Scientist: How does a small protein grip a surface that mixes exposed backbone, positive charges and greasy side chains, much of it on loops? That is the problem at this site on a bacterial thioredoxin-dependent peroxiredoxin, an enzyme that reduces peroxides.

The target is: MITTGQKMNTDFELKIVQNGEEKTVNFADLLTRPTIVSVYMKNNTGSCDKQNISLAAEQEAFENKGVNLVTLSKDTCGSHKKYAEKHGISYILASDPDLHFSRATDSIVEKKMYGKTYDGPARAAFYIDTDGKILGVIEKVDPKNHAQELLGLIG

The starting 65-residue minibinder is: GPEEEMEAEIIRRLQAAKTKDQLYAAVKQIFQENPNLSEANLSLLYAVMYDTEFELEQQEREQQQ

Backbone model:
Amino acid sequence: MITTGQKMNTDFELKIVQNGEEKTVNFADLLTRPTIVSVYMKNNTGSCDKQNISLAAEQEAFENKGVNLVTLSKDTCGSHKKYAEKHGISYILASDPDLHFSRATDSIVEKKMYGKTYDGPARAAFYIDTDGKILGVIEKVDPKNHAQELLGLIG
Amino acid sequence: GPEEEMEAEIIRRLQAAKTKDQLYAAVKQIFQENPNLSEANLSLLYAVMYDTEFELEQQEREQQQ
């Protein structure tokens, strides 16, 4: 996993949902301010929901600190639109089915079970400067307290 | 349709598990019944399995305090 002080590759495309609108962006263009990217596996699953509900409850606090908030999973933008409405999310939800972000941060998890292989994102969060420099990493997310651990990381 | 029904089935069977052993048994049974799951349903299965595994581990840790 990428560490504090390293610079990630930021030149890749993502589909995002913002204000109910789907669009394709280059990830570098999201870094208008220091940015949190919170990574999870799947909308509407136990701990992933706790992680996202924690962030949604504190979304104004990130804005007050001048920090962009992005959540990212393999889910489609259609799923993200419904998820944002369900939980009152006003920040960006990103769809990364090809794992561009997870590859850029060295955070792909490979699992093998019963002769089948799964590649997916690690549950983690990254605090990223406007040039792609990593300012902090939460490698072991505590879903229920996720917003607080990130607000502490920001300072 | 059949794809959406399979999604619901995966979620229901995996999230019903009360222990990791029950979870892995449910996963194994789904693979035995469905050797050719779609890529979307396979991705869903692992995501739900992984998240449920995390939940059960957290519950075990809390009960041992």
């Amino acid at each position: 996993m990428i560490t504090t002080g390293q610079k990630m590759n930021t030149d890749f495309e993502l589909k995002i949902v913002q204000n109910g609108e789907e669009k394709t962006v280059n990830f570098a263009d999201l870094l208008t301010r220091p940015t949190i990217v919170s990574v999870y596996m799947k909308n509407n699953t136990g701990s992933c929901d706790k992680q996202n509900i924690s962030l949604a409850a504190e979304q104004e606090a990130f804005e007050n600190k001048g920090v962009n908030l992005v959540t990212l999973s393999k889910d489609t933008c259609g799923s993200h639109k419904k998820y944002a409405e369900k939980h009152g999310i006003s920040y960006i939800l990103a769809s990364d089915p090809d794992l561009h972000f997870s590859r850029a941060t060295d955070s792909i998890v490979e699992k093998k079970m019963y002769g089948k292989t799964y590649d997916g994102p690690a549950r983690a969060a990254f605090y990223i400067d406007t040039d792609g420099k990593i300012l902090g990493v939460i490698e072991k997310v505590d879903p229920k307290n996720h917003a607080q651990e990130l607000l502490g990381l920001i300072g | 349709g059949p794809e959406e029904e399979m999604e619901a089935e995966i979620i229901r069977r995996l999230q019903a598990a009360k222990t990791k052993d029950q979870l892995y048994a449910a996963v194994k049974q789904i693979f035995q019944e469905n050797p050719n799951l779609s890529e979307a349903n396979l991705s869903l299965l692992y995501a739900v399995m992984y998240d449920t595994e995390f939940e059960l581990e957290q519950q075990e840790r809390e009960q041992q305090q």

Colleague: It has to cover the greasy patches and supply partners for polar groups that lose their water. All structures and binding effects here are model predictions, not experimental findings.

Scientist: Take the binder's loop residue Pro35, which grazes target Lys116. Is binding preserved, improved or reduced following Pro35Gln?

Colleague: Preserved, in the prediction. Glutamine finds no lasting contact, so this position probably contributes little. The starting sequence remains the best design so far.

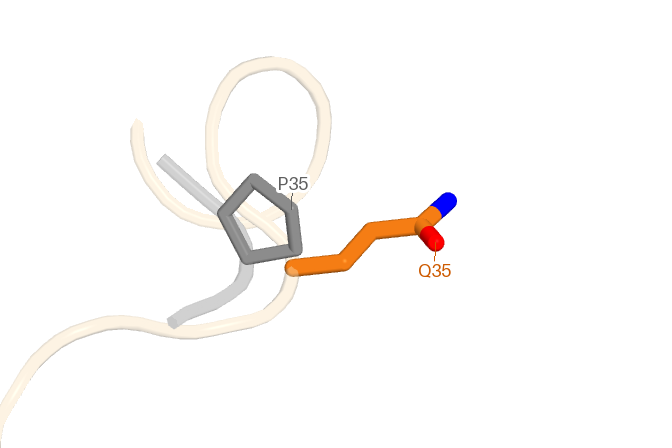
Pro35Gln, with the old side chain gray and the new one orange; target residues, otherwise blue, are too distant to be drawn. Each close-up shows one of several predicted models, with close polar atoms joined by dashes; some don't hold up in repeat predictions, and the text doesn't count them.

Scientist: On binder helix 3, Leu44 rests against target Lys42, and Glu62 brushes Lys144. Binder Asp51 hydrogen-bonds to target Thr45 and the backbone of Gly46, Ser47 and Cys48, and forms a salt bridge with Arg123. Will Leu44Phe, Asp51Phe and Glu62Gln let the binder engage more strongly?

Colleague: No, far less strongly, by prediction, so they are dropped. No reliable bound arrangement emerges. Phenylalanine cannot replace aspartate's polar bonds, a plausible cause, though the three edits aren't separated.

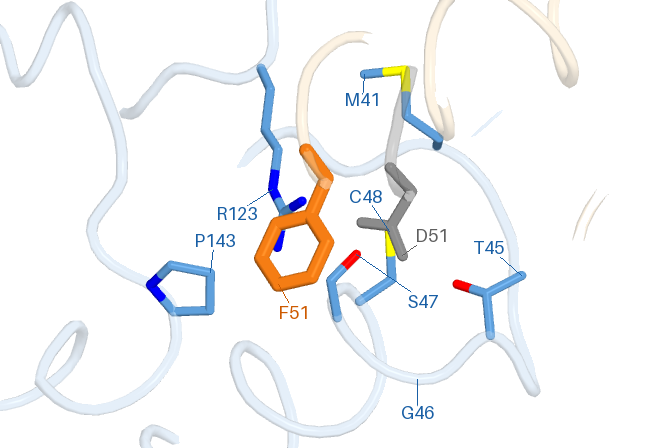
Asp51Phe, with target Thr45, Gly46, Ser47, Cys48 and Arg123.

Scientist: On the same helix, Phe54 lies against target Ser47 and Pro143, while Glu55 hydrogen-bonds to Ser47 and pairs with Lys50. Does combining Asp51Leu, Phe54Ile and Glu55Trp reduce affinity?

Colleague: Yes, predicted affinity decreases, and the binder's placement is uncertain. Removing both carboxylates probably leaves the target's hydrogen-bond donors and positive charges without partners.

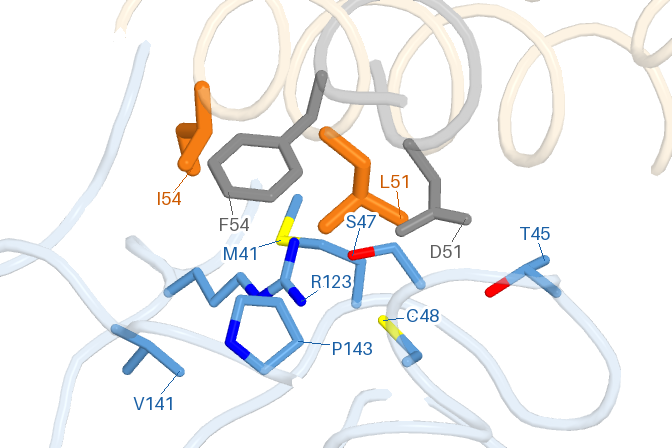
Asp51Leu and Phe54Ile, with target Thr45, Ser47, Arg123 and Pro143.

Scientist: Lys28, on binder helix 2, leans on target Tyr114. What happens to binding following Lys28Glu?

Colleague: It is predicted to hold, and the edit isn't kept. Glutamate also meets Tyr114, suggesting that this contact cares little about charge.

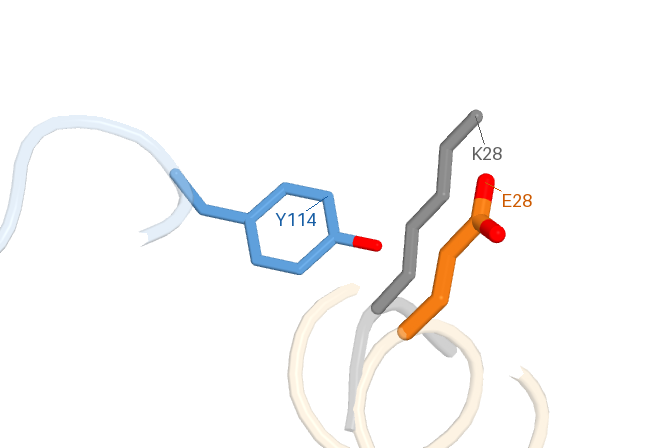
Lys28Glu beside target Tyr114.

Scientist: Ser43, on binder helix 3, skims target Lys74 and Tyr118. Will Ser43Asn strengthen engagement, together with Leu44Phe by target Lys42 and Phe54Arg by Ser47 and Pro143?

Colleague: No, computed binding is weaker, with no dependable structure to inspect. Arginine near target Arg123 might be repelled, but either other edit could contribute.

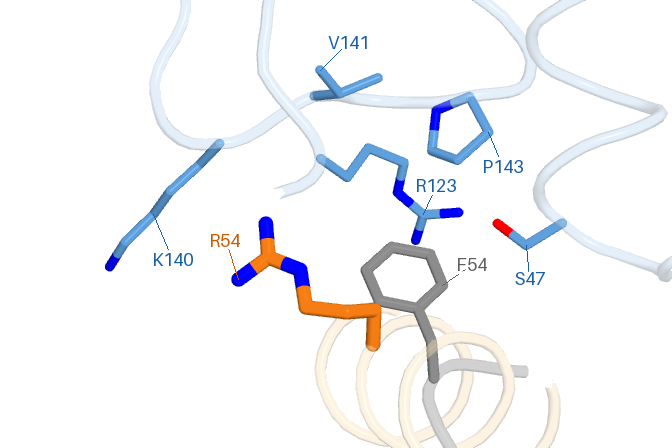
Phe54Arg, with target Ser47, Arg123, Val141 and Pro143.

Scientist: Does Lys28Ile, at the contact with target Tyr114, reduce affinity?

Colleague: No, modelled affinity seems steady, so lysine stays. Isoleucine still touches the ring, while binder Glu55 loses its packing against target Ser47. A greasier side chain apparently adds nothing here.

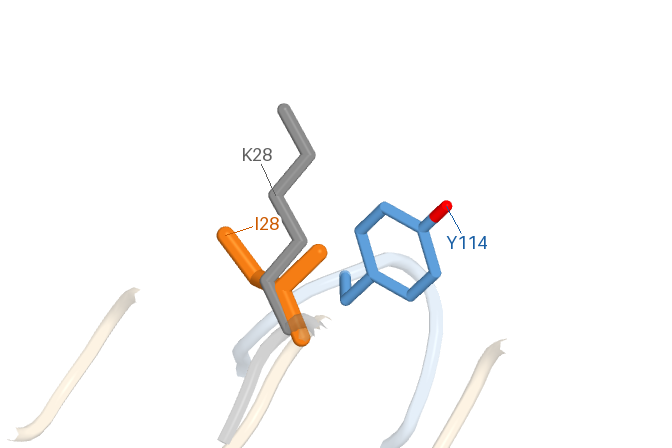
Lys28Ile beside target Tyr114.

Scientist: Ala47, on binder helix 3, lightly contacts target Met41, Lys42 and Tyr118. How does binding fare following Ala47Asn, plus Pro35Trp near target Lys116?

Colleague: It is reduced in the prediction, and the complex is poorly defined. Asparagine may crowd a space suited to alanine, or tryptophan may disturb the loop.

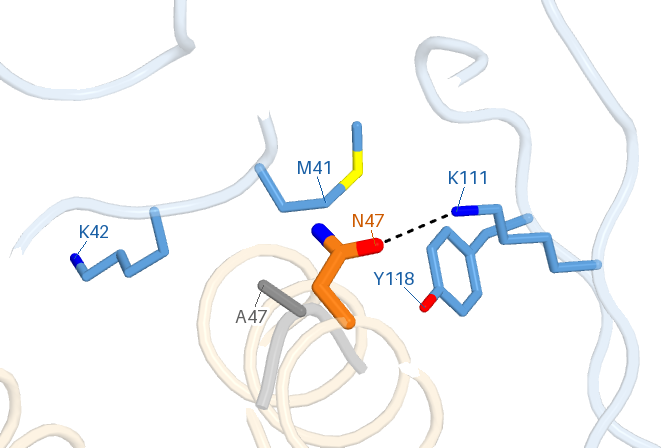
Ala47Asn, with target Met41, Lys42, Lys111 and Tyr118.

Scientist: Will Leu44Thr alone, changing the leucine against target Lys42, let the binder engage more strongly?

Colleague: Yes, more strongly, as modelled, making this the best design so far. Threonine keeps that contact, and binder Glu7 gains a salt bridge to Lys42, although binder Tyr50 and Glu55 lose packing against target Met41 and Ser47, respectively. A smaller, more polar neighbour may help the lysine reach the glutamate.

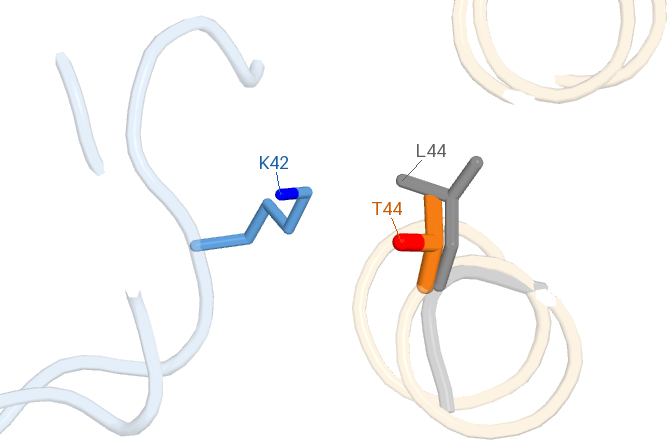
Leu44Thr beside target Lys42.

Scientist: Ile11, on binder helix 1, just reaches target Asn44. Tyr46, on helix 3, contacts target Met113 and Tyr118 and hydrogen-bonds to the backbone of Met113 and Lys116. Does adding Ile11Met and Tyr46Phe reduce affinity?

Colleague: No, predicted affinity increases greatly, and both carry forward. Met11 lies along target Lys42, Asn44 and Thr45. Phe46 gives up the hydrogen bonds but nestles among target Met113, Lys116, Thr117 and Tyr118. Binder Gln15 and Ser43 also gain hydrogen bonds, to the target's Asn44 backbone and Lys74. Broader packing may explain the gain, but neither edit can be credited alone.

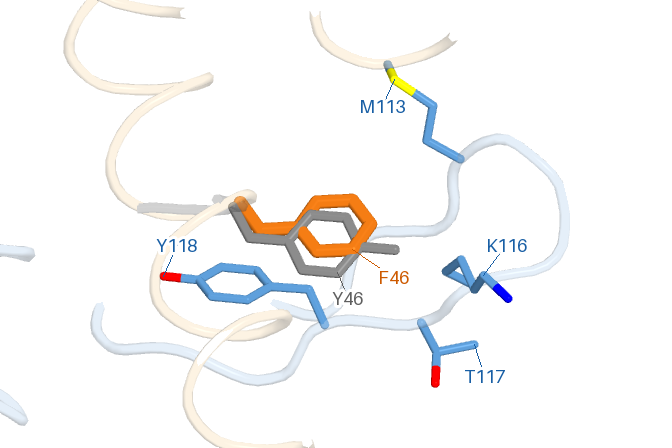
Tyr46Phe, with target Met113, Lys116, Thr117 and Tyr118.

Scientist: Near that phenylalanine, binder Val48 touches target Thr45, and Glu55 still bonds to Ser47 and Lys50. Is binding preserved, improved or reduced following Phe46Gln, Val48Gln and Glu55His?

Colleague: Greatly reduced, the model predicts. Gln46 retains target Met113 and Tyr118, and Gln48 retains Thr45, but His55 hardly reaches Ser47 or Lys50. Losing glutamate's bonds and partly burying two polar amides could both be costly.

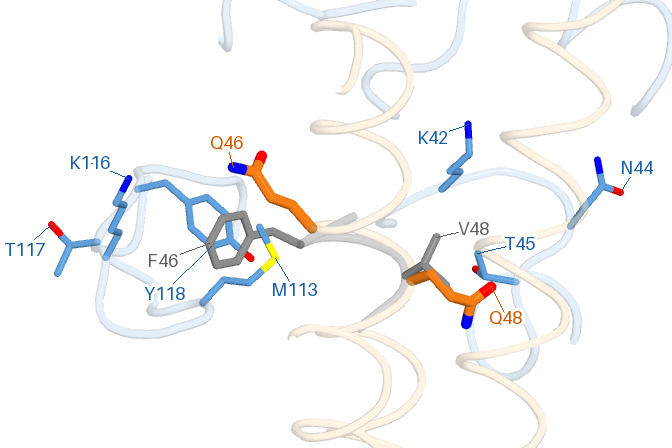
Phe46Gln and Val48Gln, with target Thr45, Met113, Lys116 and Tyr118.

Scientist: Binder Asp51 still ties the target's Thr45 to Cys48 stretch to Arg123. Will Asp51Trp alone strengthen engagement?

Colleague: No, computed binding is far weaker, and the binder has no trustworthy placement. This isolates position 51. A small carboxylate can accept several hydrogen bonds while balancing arginine's charge; a bulky, neutral indole can do neither and probably doesn't fit.

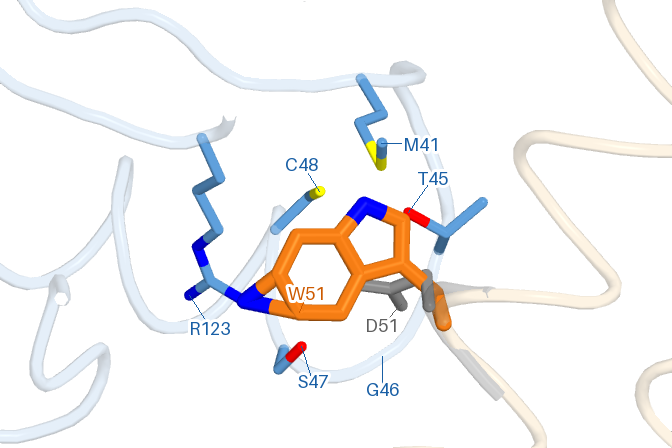
Asp51Trp, with target Thr45, Gly46, Ser47, Cys48 and Arg123.

Scientist: Binder Met11 spans target Lys42, Asn44 and Thr45, Lys28 meets target Tyr114, and Thr44 now only grazes target Lys42. Do Met11Leu, Lys28Arg and Thr44Met reduce affinity?

Colleague: Yes, expected affinity falls sharply. Arg28 and Met44 contact the same partners, but Leu11 scarcely reaches Asn44 and Thr45, and binder Val48 loses Thr45. Branched leucine may lack methionine's reach, though the helpful threonine disappears too.

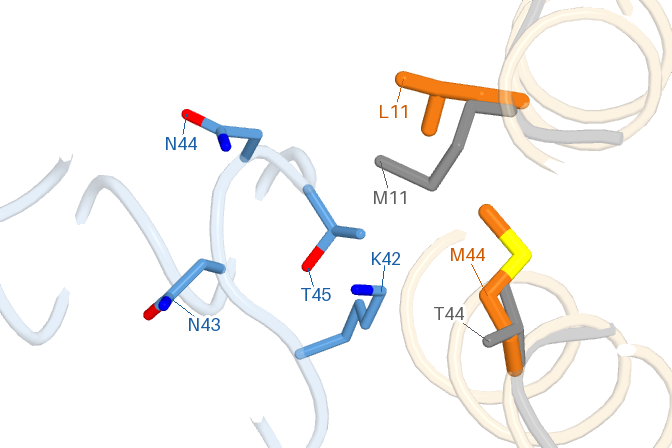
Met11Leu and Thr44Met, with target Lys42, Asn43, Asn44 and Thr45.

Scientist: Gln15, on binder helix 1, bonds to the target's Asn44 backbone and touches Thr45. On helix 3, Tyr50 rests on target Lys111, and Gln58 has no stable partner. How does binding respond to Gln15Met, Tyr50Asp and Gln58Ile?

Colleague: It is predicted to improve, so this becomes the best design so far. Met15 keeps the Thr45 contact without the hydrogen bond. Asp50 touches target Met41 and forms a salt bridge with Lys111, while Ile58 brushes target Ser47 and Pro143. Binder Phe54 also gains contact with target Arg123. The new charge pair is an appealing explanation, but it isn't tested separately.

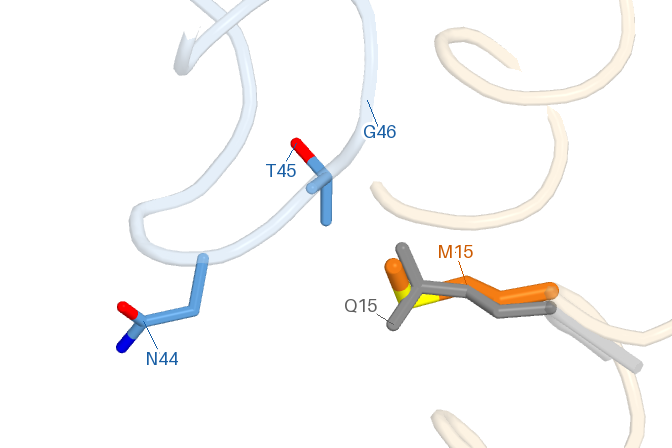
Gln15Met, with target Asn44, Thr45 and Gly46.

Scientist: Binder Ser43 now sits against target Tyr118. Will Ser43Gln let the binder engage more strongly?

Colleague: No, about as strongly in the model, so serine stays. Glutamine meets the same ring, and its extra length apparently finds nothing useful.

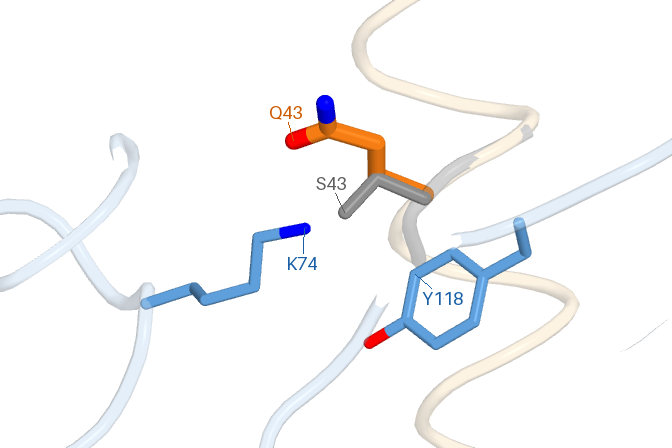
Ser43Gln, with target Lys74 and Tyr118.

Scientist: Does affinity drop with Ser43Val at that contact, combined with Asp51Trp at the bonds to target Thr45 through Cys48 and Arg123?

Colleague: Yes, predicted affinity drops steeply, leaving no convincing bound structure. Asp51Trp alone has a similar effect in its earlier trial, so this says little about valine.

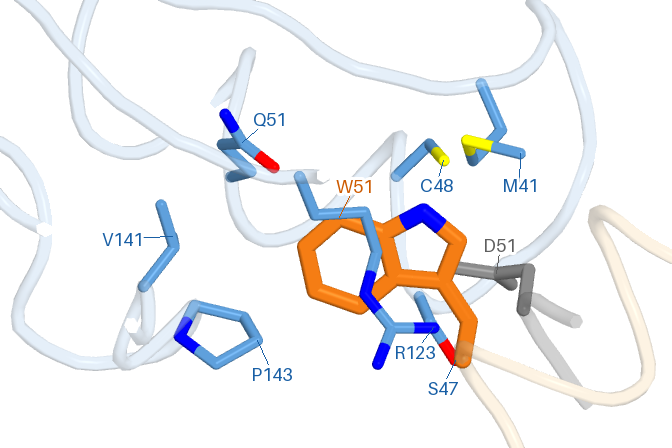
Asp51Trp, with target Met41, Ser47, Cys48, Arg123 and Pro143.

Scientist: In the best design so far, Lys28 still leans on target Tyr114. Is binding preserved, improved or reduced following Lys28Glu here?

Colleague: Preserved, as computed, and lysine is retained. Glutamate keeps the contact, while binder Tyr24 loses a backbone hydrogen bond to Tyr114 and binder Val27 gains target Met113. Charge again seems unimportant here.

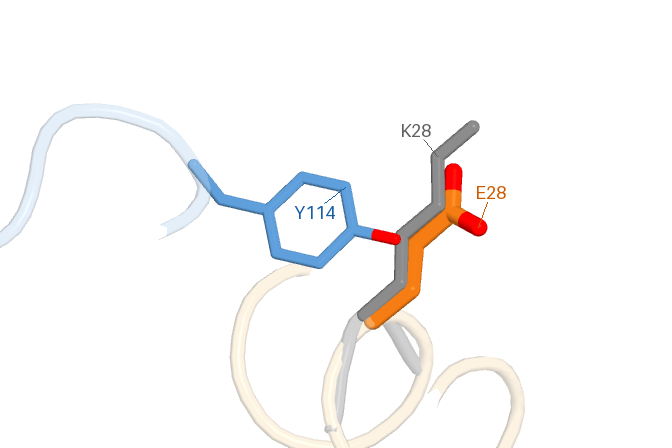
Lys28Glu beside target Tyr114.

Scientist: Binder Phe46 contacts target Lys111, Met113, Lys116, Thr117 and Tyr118. Does Phe46Val reduce affinity?

Colleague: No, predicted affinity seems steady, and phenylalanine stays. Valine keeps Lys111, Met113 and Tyr118. Binder Val27, Phe31 and Leu45 gain contact with Met113 as Tyr24 loses it. Those neighbours may compensate for the smaller side chain, so a ring appears optional.

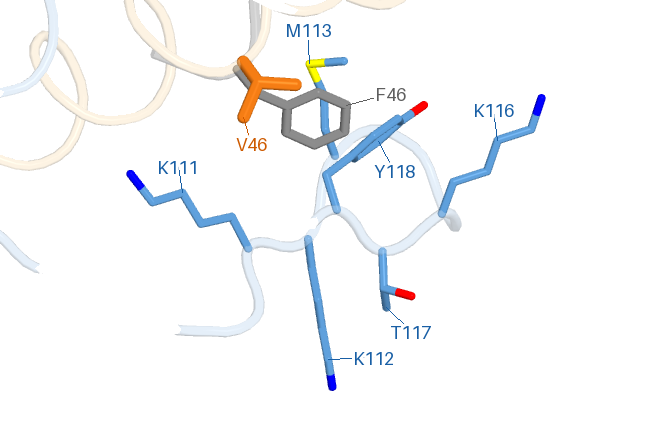
Phe46Val, with target Lys111, Met113, Lys116, Thr117 and Tyr118.

Scientist: Which design ranks best overall?

Colleague: The one carrying Ile11Met, Gln15Met, Leu44Thr, Tyr46Phe, Tyr50Asp and Gln58Ile. It is predicted to bind far better than the start, with a confidently modelled interface.

Its sequence is: GPEEEMEAEIMRRLMAAKTKDQLYAAVKQIFQENPNLSEANLSTLFAVMDDTEFELEIQEREQQQ

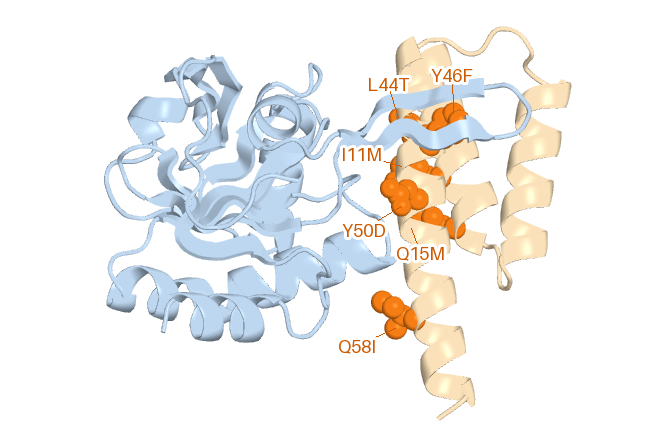
The whole final complex, with the target pale blue, the binder pale orange and side chains that differ from the start as orange spheres.

Scientist: So what does this target want from a binder?

Colleague: The predictions most clearly favor keeping binder Asp51, whose small carboxylate meets the target's Thr45 to Cys48 stretch and Arg123. Other binder acids answer the target's lysines: Glu7 pairs with Lys42, Asp50 and Glu53 with Lys111, Glu55 with Lys50, and Glu62 with Lys144, though none is tested alone.

For packing, they favor a nonpolar side chain at binder position 46, phenylalanine or valine, against target Met113 and Tyr118, and threonine over leucine at 44. Methionines at 11 and 15, by target Asn44 and Thr45, have support only from combined edits, as does keeping binder Ala47 and Phe54. Binder positions 28, 35 and 43 tolerate the single edits tried.

Above all, the predictions favor avoiding bulky, neutral residues at 51. More tentatively, they count against large side chains at 44, polar amides at 46 through 48, and losing the acid at 55.